Remodelling a nanobody surface against an ArsR-type domain

Target, an HTH arsR-type domain-containing protein from the TACK group (possibly one domain of a longer protein): MKRGAWSLVEEALGSLGRLKIMRELLRNPRKARTRYSISRATGLKMEDVKAHLETLTEKGWVIQYPYKPRTYRPNMENRLVKLLKQFIEEVERSEAKGPPA

Starting binder, a nanobody: QVQLQESGGGLVQAGGSLRLSCAASGRTSSIKVMGWFRQAPGKEREFVAAVTWSGETTYNADSVKGRFTISRDNAKNTVSLQMNSLKPEDTAVYYCAAERRYSMTEEKFDYWGQGTQVTVSS

Backbone model:
């Protein structure tokens, strides 16, 4: 059964931790990252990173690879992940121009 | 429910090639990843390769990288494994597997085929 698009977004990104993880992964979408690398980059605890990645993988925003240790990449086949990347780029472009006085 | 049927196994000389196929039937709309695992006698089953249902994202185990190619082309309910430069250590039963998530780890695969024997002679 198809769910509304906002429900999919809320389930994946309704946590500051999951948004931080997606931002970090989307800086280099082709680079597979371990939980440890993500934890260091985001400041999130390893247990929280593990739980967030399980949710993101279940919801189709992240792909888990069978390396040991496991590695993760953003799922660039997911249209919502592509849109999130574009959104992040726009936010960063706006910051580079500087805020209005 | 999803049913998986492998084909294309057999006996081949070292250096030769084989192409395995896996046909999926049933509720295939739920499948997100398909892959191949293999098990040699007396060894644990190991991951070989996987591909997303769209065919866009693939991953190969290091032991077969550059020699095996997984694809999902032209037959949307079929996944193929092209095996080139075969070695005696590639001898195993090859299992097709499918899952409903984007995890390429063995414990996440929900559906499994019966297996097809590949034997590589020296």
């Amino acid at each position: 059964m198809k769910r509304g698009a906002w429900s999919l977004v809320e389930e994946a990104l309704g946590s500051l931790g999951r948004l931080k993880i997606m931002r970090e992964l989307l800086r280099n979408p082709r680079k597979a990252r371990t939980r440890y690398s993500i934890s260091r980059a985001t400041g999130l605890k390893m247990e929280d990173v593990k739980a967030h990645l399980e949710t993101l993988t279940e919801k189709g925003w992240v792909i888990q690879y069978p390396y040991k240790p496991r590695t993760y990449r953003p799922n660039m086949e997911n249209r919502l992940v592509k849109l999130l990347k574009q959104f992040i780029e726009e936010v960063e472009r706006s910051e580079a121009k500087g805020p209005p006085a | 429910q999803v049913q998986l049927q492998e084909s294309g196994g057999g006996l081949v000389q070292a250096g030769g090639s084989l192409r395995l196929s896996c046909a999926a039937s049933g509720r295939t709309s739920s499948i997100k990843v398909m892959g191949w695992f293999r098990q040699a006698p007396g060894k644990e089953r190991e991951f070989v390769a996987a591909v997303t249902w769209s065919g866009e994202t693939t991953y190969n185990a290091d032991s077969v990288k550059g020699r095996f190619t997984i694809s999902r082309d032209n037959a949307k309910n079929t996944v193929s494994l092209q095996m080139n430069s075969l070695k005696p250590e590639d001898t195993a039963v090859y299992y097709c597997a499918a899952e409903r998530r984007y995890s390429m780890t063995e414990e996440k695969f929900d559906y499994w085929g019966q297996g097809t024997q590949v034997t590589v002679s020296s």

Residues are numbered sequentially along each chain as shown, so the binder's numbers do not follow an antibody numbering scheme. Every structure and every binding outcome below is inferred by computation; nothing here was measured.

ArsR-type domains are best known as winged helix-turn-helix modules that bind DNA. The site considered here combines the end of a helix (E58), a short loop (G60), a strand (I63, Q64, Y65) and the loops beyond it (P66, Y67, R70, N75, E77). It is a mixed surface: greasy and aromatic around I63, Y65, P66 and Y67, acidic at E58 and E77, basic at R70.

In the starting model the nanobody meets this surface with two loops and one framework residue. From the framework, F47 packs against target P66. In CDR2, T52, S54 and T57 hydrogen-bond to target E77, T57 also touches I63, and Y59 lies against Y65, P66 and Y67. E56 sits close to E77, acid facing acid. In CDR3, R101 packs on E58, Y102 on G60, I63 and N75, and M104 on Y65 and P66. Y102 and M104 also pair backbone to backbone with Q64, S103 hydrogen-bonds to Q64, T105 touches Q64, P66 and R70, and E107 forms a salt bridge with R70.

Each variant below is built on the best design so far, called the parent, and compared with it.

1. The first substitution is Y59F, in CDR2. In the parent, Y59 packs its ring on target Y65, P66 and Y67. The predicted consequence for complex formation with the target is a plain gain, and Y59F is carried into the parent. F59 keeps all three contacts. The hydroxyl had no listed partner, so a likely reason is that removing it spares the cost of burying a polar group among aromatic and nonpolar neighbours.

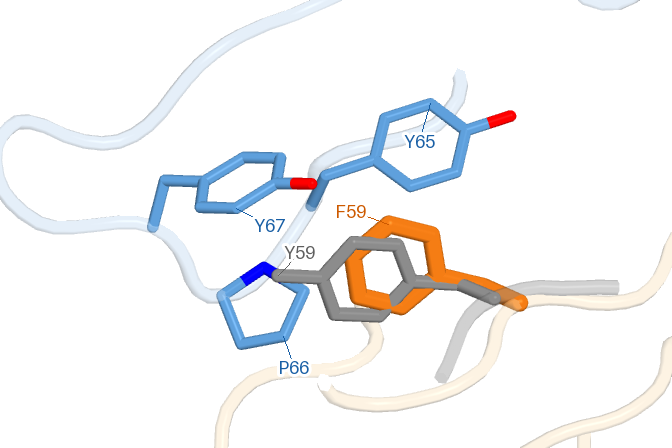
Y59F beside target residues Y65, P66 and Y67, with the old side chain in gray, the new one in orange and the target in blue. In every panel, a dashed line is a polar contact in that particular model; the discussion ignores those that don't recur across predictions.

2. The next variant is S103R, in CDR3. S103 hydrogen-bonds to target Q64 and packs on it. The predicted effect on binding, judged against the parent, is a plain reduction, so the parent stays as it was. R103 still packs on Q64 and reaches target T57, but the hydrogen bond is gone, and neighbouring T105 loses its contact with P66. The likely reason is that a long, charged side chain does not replace the small serine's polar contact.

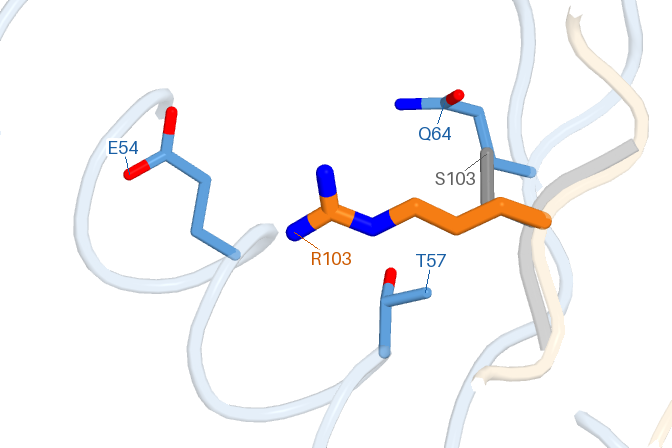
S103R, with target residues E54, T57 and Q64.

3. This variant joins three substitutions, E56N/Y102L/T105L. E56 packs on target E77 despite the like charge; Y102 packs on G60, I63 and N75 and pairs through its backbone with Q64; T105 touches Q64, P66 and R70. Applied together to this binder, they are predicted to be strongly detrimental to binding the target, and the parent is retained. The model does not settle on a trustworthy placement for any of the three new residues, so their contacts cannot be read, and the triple alone cannot say which change matters most.

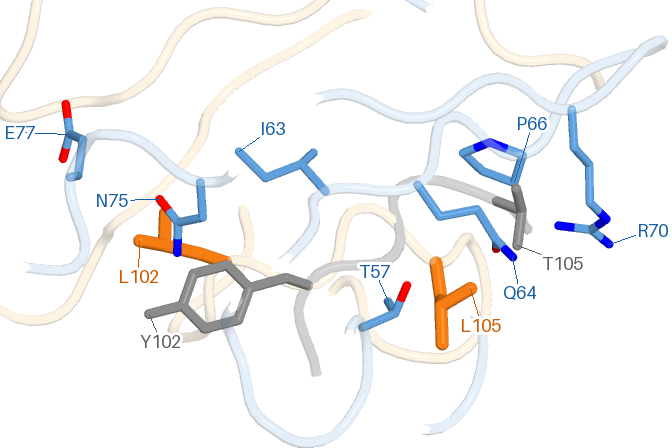
Y102L and T105L from the triple variant, with target residues T57, I63, Q64, P66, R70, N75 and E77.

4. R101T changes a CDR3 residue that, in the current parent, packs on target E58 and forms a salt bridge with it. The computed verdict on this variant is strongly detrimental, and the parent does not change. T101 still packs on E58, but threonine is uncharged and cannot keep the salt bridge, which is the likely main loss. Nearby contacts shift too: binder T57 leaves I63, and S103 exchanges its earlier contacts with Q64 for a hydrogen bond from its backbone.

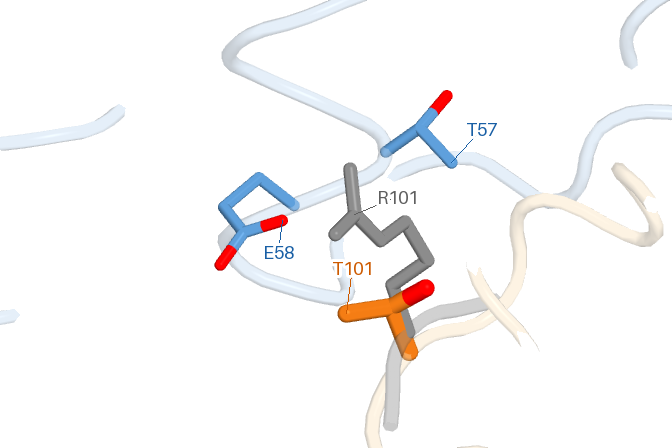
R101T, with target residues T57 and E58.

5. S103T returns to the serine that hydrogen-bonds to and packs on target Q64, and adds a single methyl group while keeping the hydroxyl. Binding to the target is again what is examined, and the predicted result is a large loss relative to the parent, which is kept. T103 now packs on target T57 and bonds to Q64 through its backbone. T105 gains a hydrogen bond to Q64, but M104 loses its backbone pairing with that residue and binder T57 loses I63. The inference is that even slight extra bulk is poorly tolerated here.

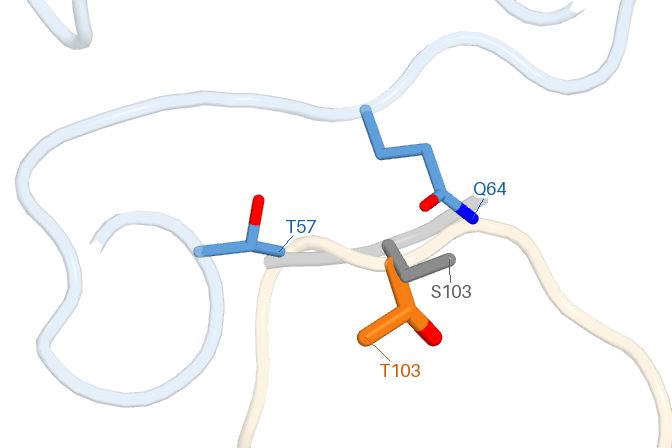
S103T, with target residues T57 and Q64.

6. E56N is now tried on its own. E56 packs on target E77, with two negative charges close together, and asparagine removes one of them. Predicted binding affinity turns out much lower, and the parent stands. Relieving the charge clash is therefore not enough by itself. The model gives no reliable placement for N56, so the contacts do not explain the drop. The result does show that E56N could account for much of the earlier triple's loss, leaving Y102L and T105L unjudged.

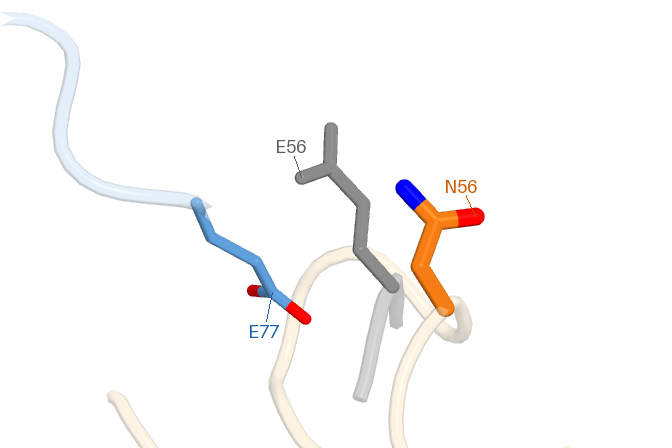
E56N, with target residue E77.

7. T105A trims a CDR3 side chain that packs on target Q64, P66 and R70. The consequence for complex formation with the target is predicted to be a large gain, and T105A joins Y59F in the parent. Contact counting would not have suggested this: A105 keeps only R70, and Y102 no longer reaches N75. The listed contacts do not explain the gain; one possibility is that the smaller, nonpolar side chain lets the loop settle more comfortably.

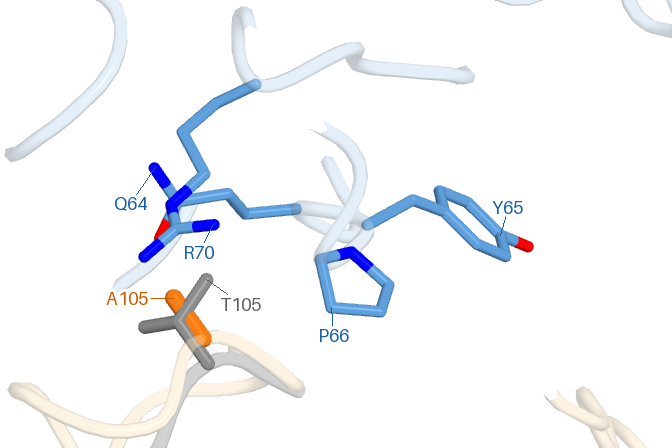
T105A, with target residues Q64, Y65, P66 and R70.

8. The next variant is E56L/T58S/R101T. E56 packs on target E77 as a like charge, T58 has no steady contact with the target, and R101 packs on E58. The effect on binding, judged against the parent, is predicted to be neutral, so the parent is unchanged. L56 packs on E77 without the charge conflict, S58 remains without a steady contact, and T101 still packs on E58. R101T, so costly alone in the earlier parent, is tolerated in this company, perhaps because L56 compensates, though the triple cannot prove it.

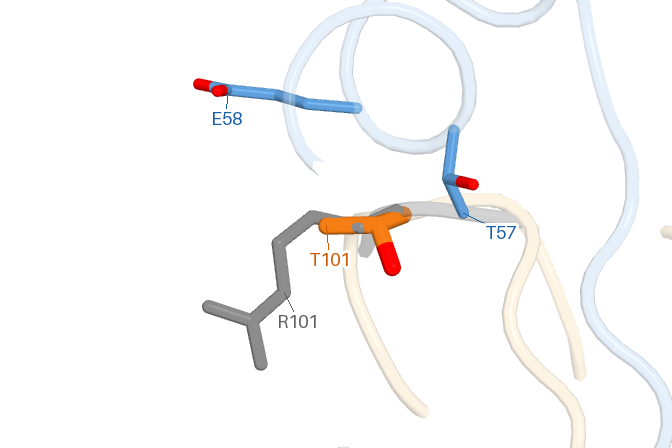
R101T from the triple variant, with target residues T57 and E58.

9. S54I/E56Y/S103A alters two CDR2 residues and one in CDR3. S54 hydrogen-bonds to target E77, E56 packs on E77, and S103 hydrogen-bonds to and packs on Q64. The combination is predicted to be strongly detrimental to binding the target, and the parent remains. None of the new side chains has a dependable modelled position. Isoleucine and alanine cannot make the side-chain hydrogen bonds open to serine, a plausible contribution, but the three effects cannot be separated.

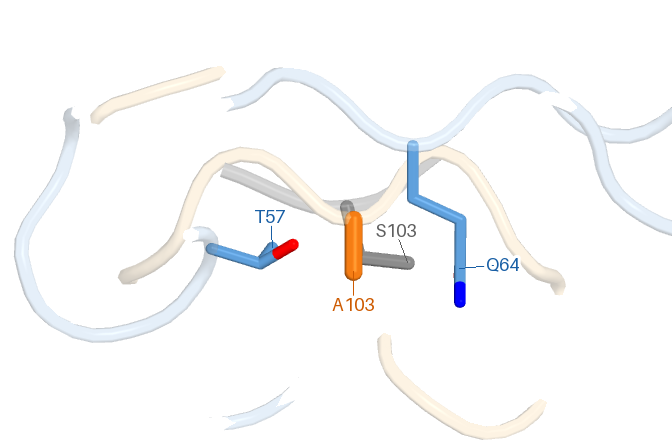
S103A from the triple variant, with target residues T57 and Q64.

10. E56L/E99S/R101T repeats two substitutions from variant 8 and pairs them with a different third. E56 packs on target E77, E99 has no steady contact with the target, and R101 packs on E58. The computed verdict is beneficial, a plain improvement, and all three changes enter the parent. L56 packs on E77, T101 on E58, and S99 still has no steady contact. These contacts match those of variant 8, so they do not explain why this set does better. The difference lies in having E99S rather than T58S.

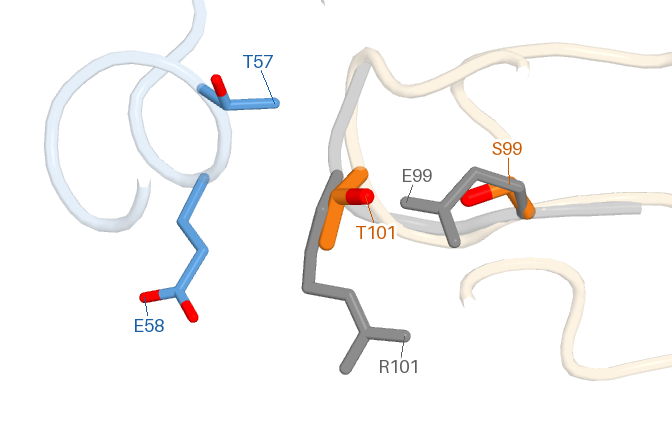
R101T and E99S from the triple variant, with target residues T57 and E58.

11. T52Y puts a large aromatic residue in CDR2, where T52 hydrogen-bonds to target E77 and packs on it. The predicted result, compared with the parent, is a large loss, and the parent is kept. Y52 packs on I63 and E77 but has no hydrogen bond to E77. Around it, L56 loses E77, while binder T57 and Y102 both lose I63; a new backbone hydrogen bond from binder D62 to target Y67 does not make up for this. The likely reason is size: the ring seems to displace neighbours that were already well placed.

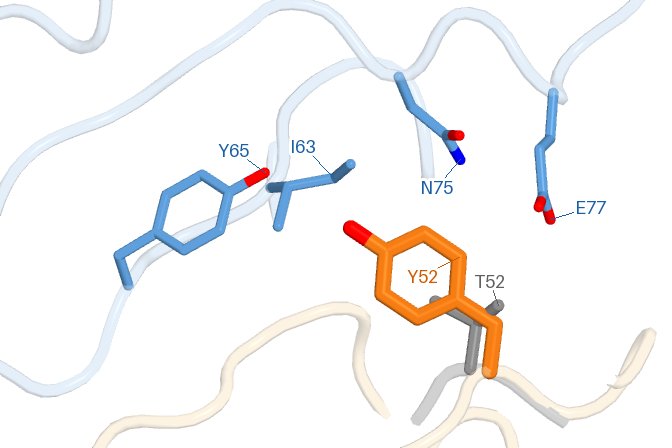
T52Y, with target residues I63, Y65, N75 and E77.

12. S103L tests a nonpolar side chain in place of the serine that hydrogen-bonds to and packs on target Q64. Predicted binding affinity turns out much lower, and the parent holds. L103 packs on target T57 and Q64, yet the hydrogen bond is lost. F59 swaps its contacts with P66 and Y67 for one with I63, F47 picks up Y67, and binder T57 loses I63. A bulky nonpolar group probably suits polar Q64 poorly.

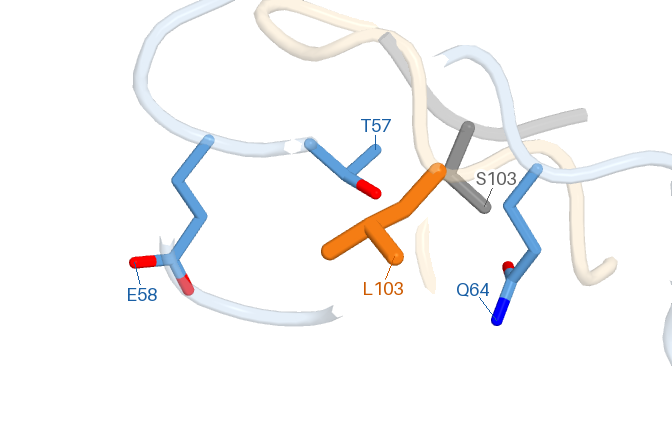
S103L, with target residues T57, E58 and Q64.

13. T57R alters a CDR2 residue that packs on target I63 and makes two hydrogen bonds to E77, one of them from its backbone. For complex formation with the target, the predicted consequence is a plain loss, and the parent is not replaced. R57 keeps I63 but loses both hydrogen bonds to E77, and its positive charge lies close to target R73. Repulsion between like charges is the likely reason.

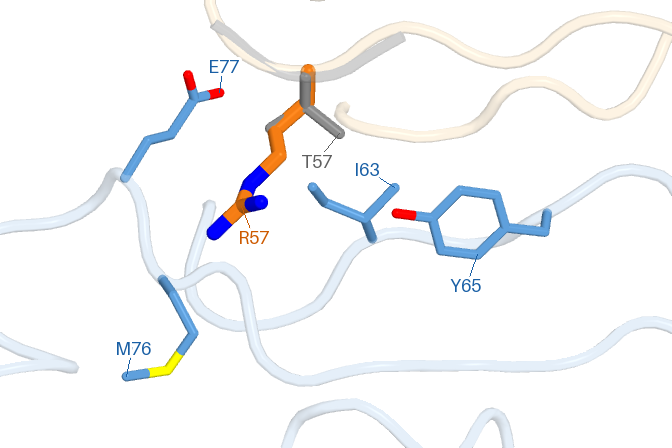
T57R, with target residues I63, Y65, M76 and E77.

14. T57I tries a nonpolar, branched side chain at the same place, where the threonine packs on I63 and hydrogen-bonds to E77. The effect on binding is predicted to be neutral, and the parent stays. I57 packs on both I63 and E77, with neither hydrogen bond retained. The added nonpolar contact may offset the lost polar ones.

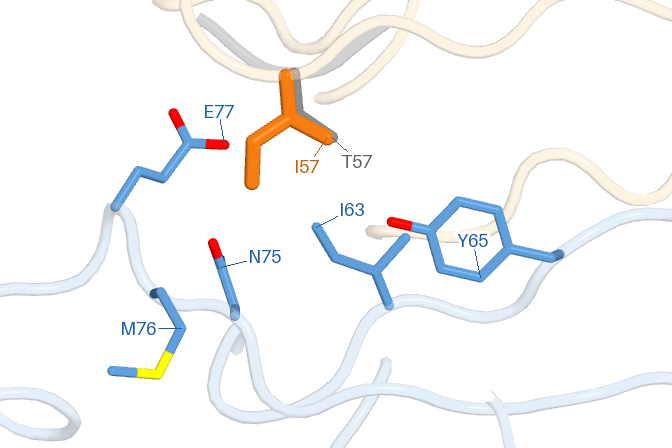
T57I, with target residues I63, Y65, N75, M76 and E77.

15. M104Q exchanges a nonpolar CDR3 side chain for a polar one of similar length. M104 packs on target Y65 and P66 and pairs with Q64 through its backbone. The substitution is predicted to be strongly detrimental to binding the target, and the parent is retained. Q104 keeps every one of those contacts; the one listed loss is a backbone pairing between binder Y102 and target T57. A likely reason is that a polar amide gains less than methionine from lying against a ring and a proline.

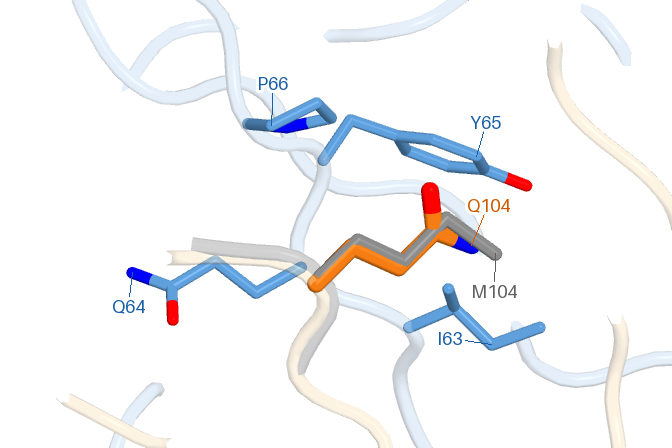
M104Q, with target residues I63, Q64, Y65 and P66.

16. L56A/S103G/E107T makes three side chains smaller. L56 packs on target E77, S103 hydrogen-bonds to and packs on Q64, and E107 forms a salt bridge with R70. The computed verdict is detrimental, a plain loss, so the parent stays. A56 still packs on E77, G103 has only faint contact with target T57 and Q64, and T107 has no steady contact, although K108 now packs on Q64. Losing the salt bridge and the serine's hydrogen bond probably hurts, but the shares cannot be divided.

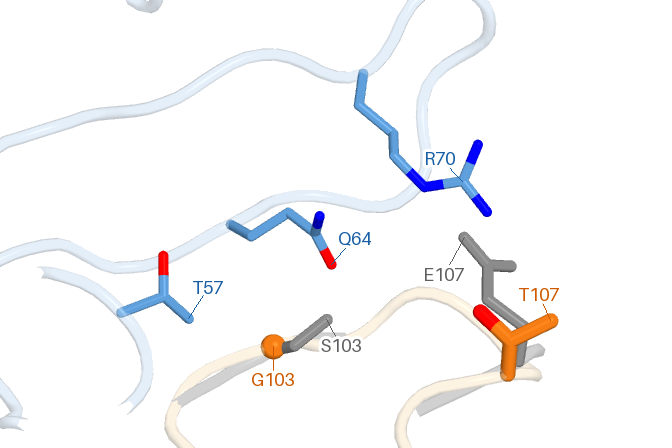
S103G and E107T from the triple variant, with target residues T57, Q64 and R70.

17. Y102F removes one hydroxyl from CDR3. Y102 pairs through its backbone with target T57 and Q64 and packs on G60 and I63. The predicted result is parity with the parent, which is left as it is. F102 keeps all of these contacts, which suggests that the ring and backbone do the work here and the hydroxyl adds little.

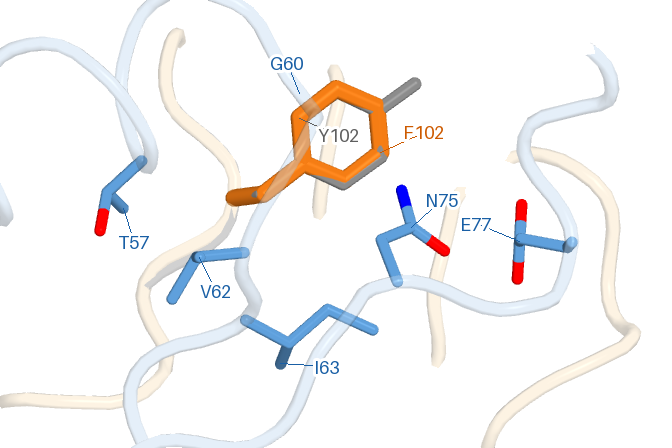
Y102F, with target residues T57, G60, V62, I63, N75 and E77.

The overall best is therefore the parent set by variant 10, which carries E56L, Y59F, E99S, R101T and T105A. It is predicted to bind far better than the starting nanobody.

Final design: QVQLQESGGGLVQAGGSLRLSCAASGRTSSIKVMGWFRQAPGKEREFVAAVTWSGLTTFNADSVKGRFTISRDNAKNTVSLQMNSLKPEDTAVYYCAASRTYSMAEEKFDYWGQGTQVTVSS

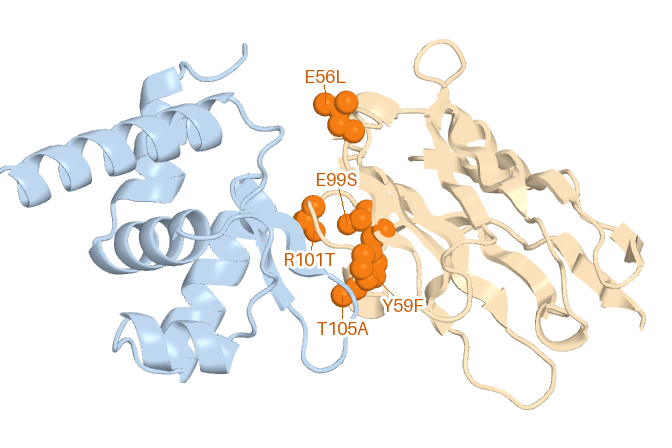
The whole final complex, with the target in pale blue, the binder in pale orange and the side chains that differ from the start as orange spheres.

What does this target want from a binder? The predictions favor an aromatic ring at binder position 59, against target Y65, P66 and Y67, with phenylalanine preferred to tyrosine. They also favor a ring at 102 near G60 and I63, where either aromatic serves, and nonpolar methionine at 104 against Y65 and P66.

Opposite target Q64, they favor serine at 103. Arginine, threonine and leucine each lose when tried alone, and alanine and glycine appear only in losing combinations. The spot seems to want something both small and able to hydrogen-bond.

Near E77, threonine at 52 is favored over tyrosine. At 57, threonine and isoleucine are equivalent, while arginine, close to target R73, is worse. At 56, leucine appears in the best design, but always alongside other changes; asparagine fails alone, and tyrosine and alanine fail only in company.

Two lessons depend on context. Alanine at 105 is strongly favored over threonine although it touches less. Threonine at 101 is costly in an early parent but acceptable later beside leucine at 56, so a substitution rejected once may merit another test when its surroundings change. Keeping E107 opposite R70 is sensible on charge grounds, though its loss was never tested alone.

What to avoid, on these predictions, is bulk at 52 and 103, a polar side chain at 104 and positive charge at 57. More contacts do not guarantee a better predicted binder; how well the neighbouring residues keep their places appears to matter as well.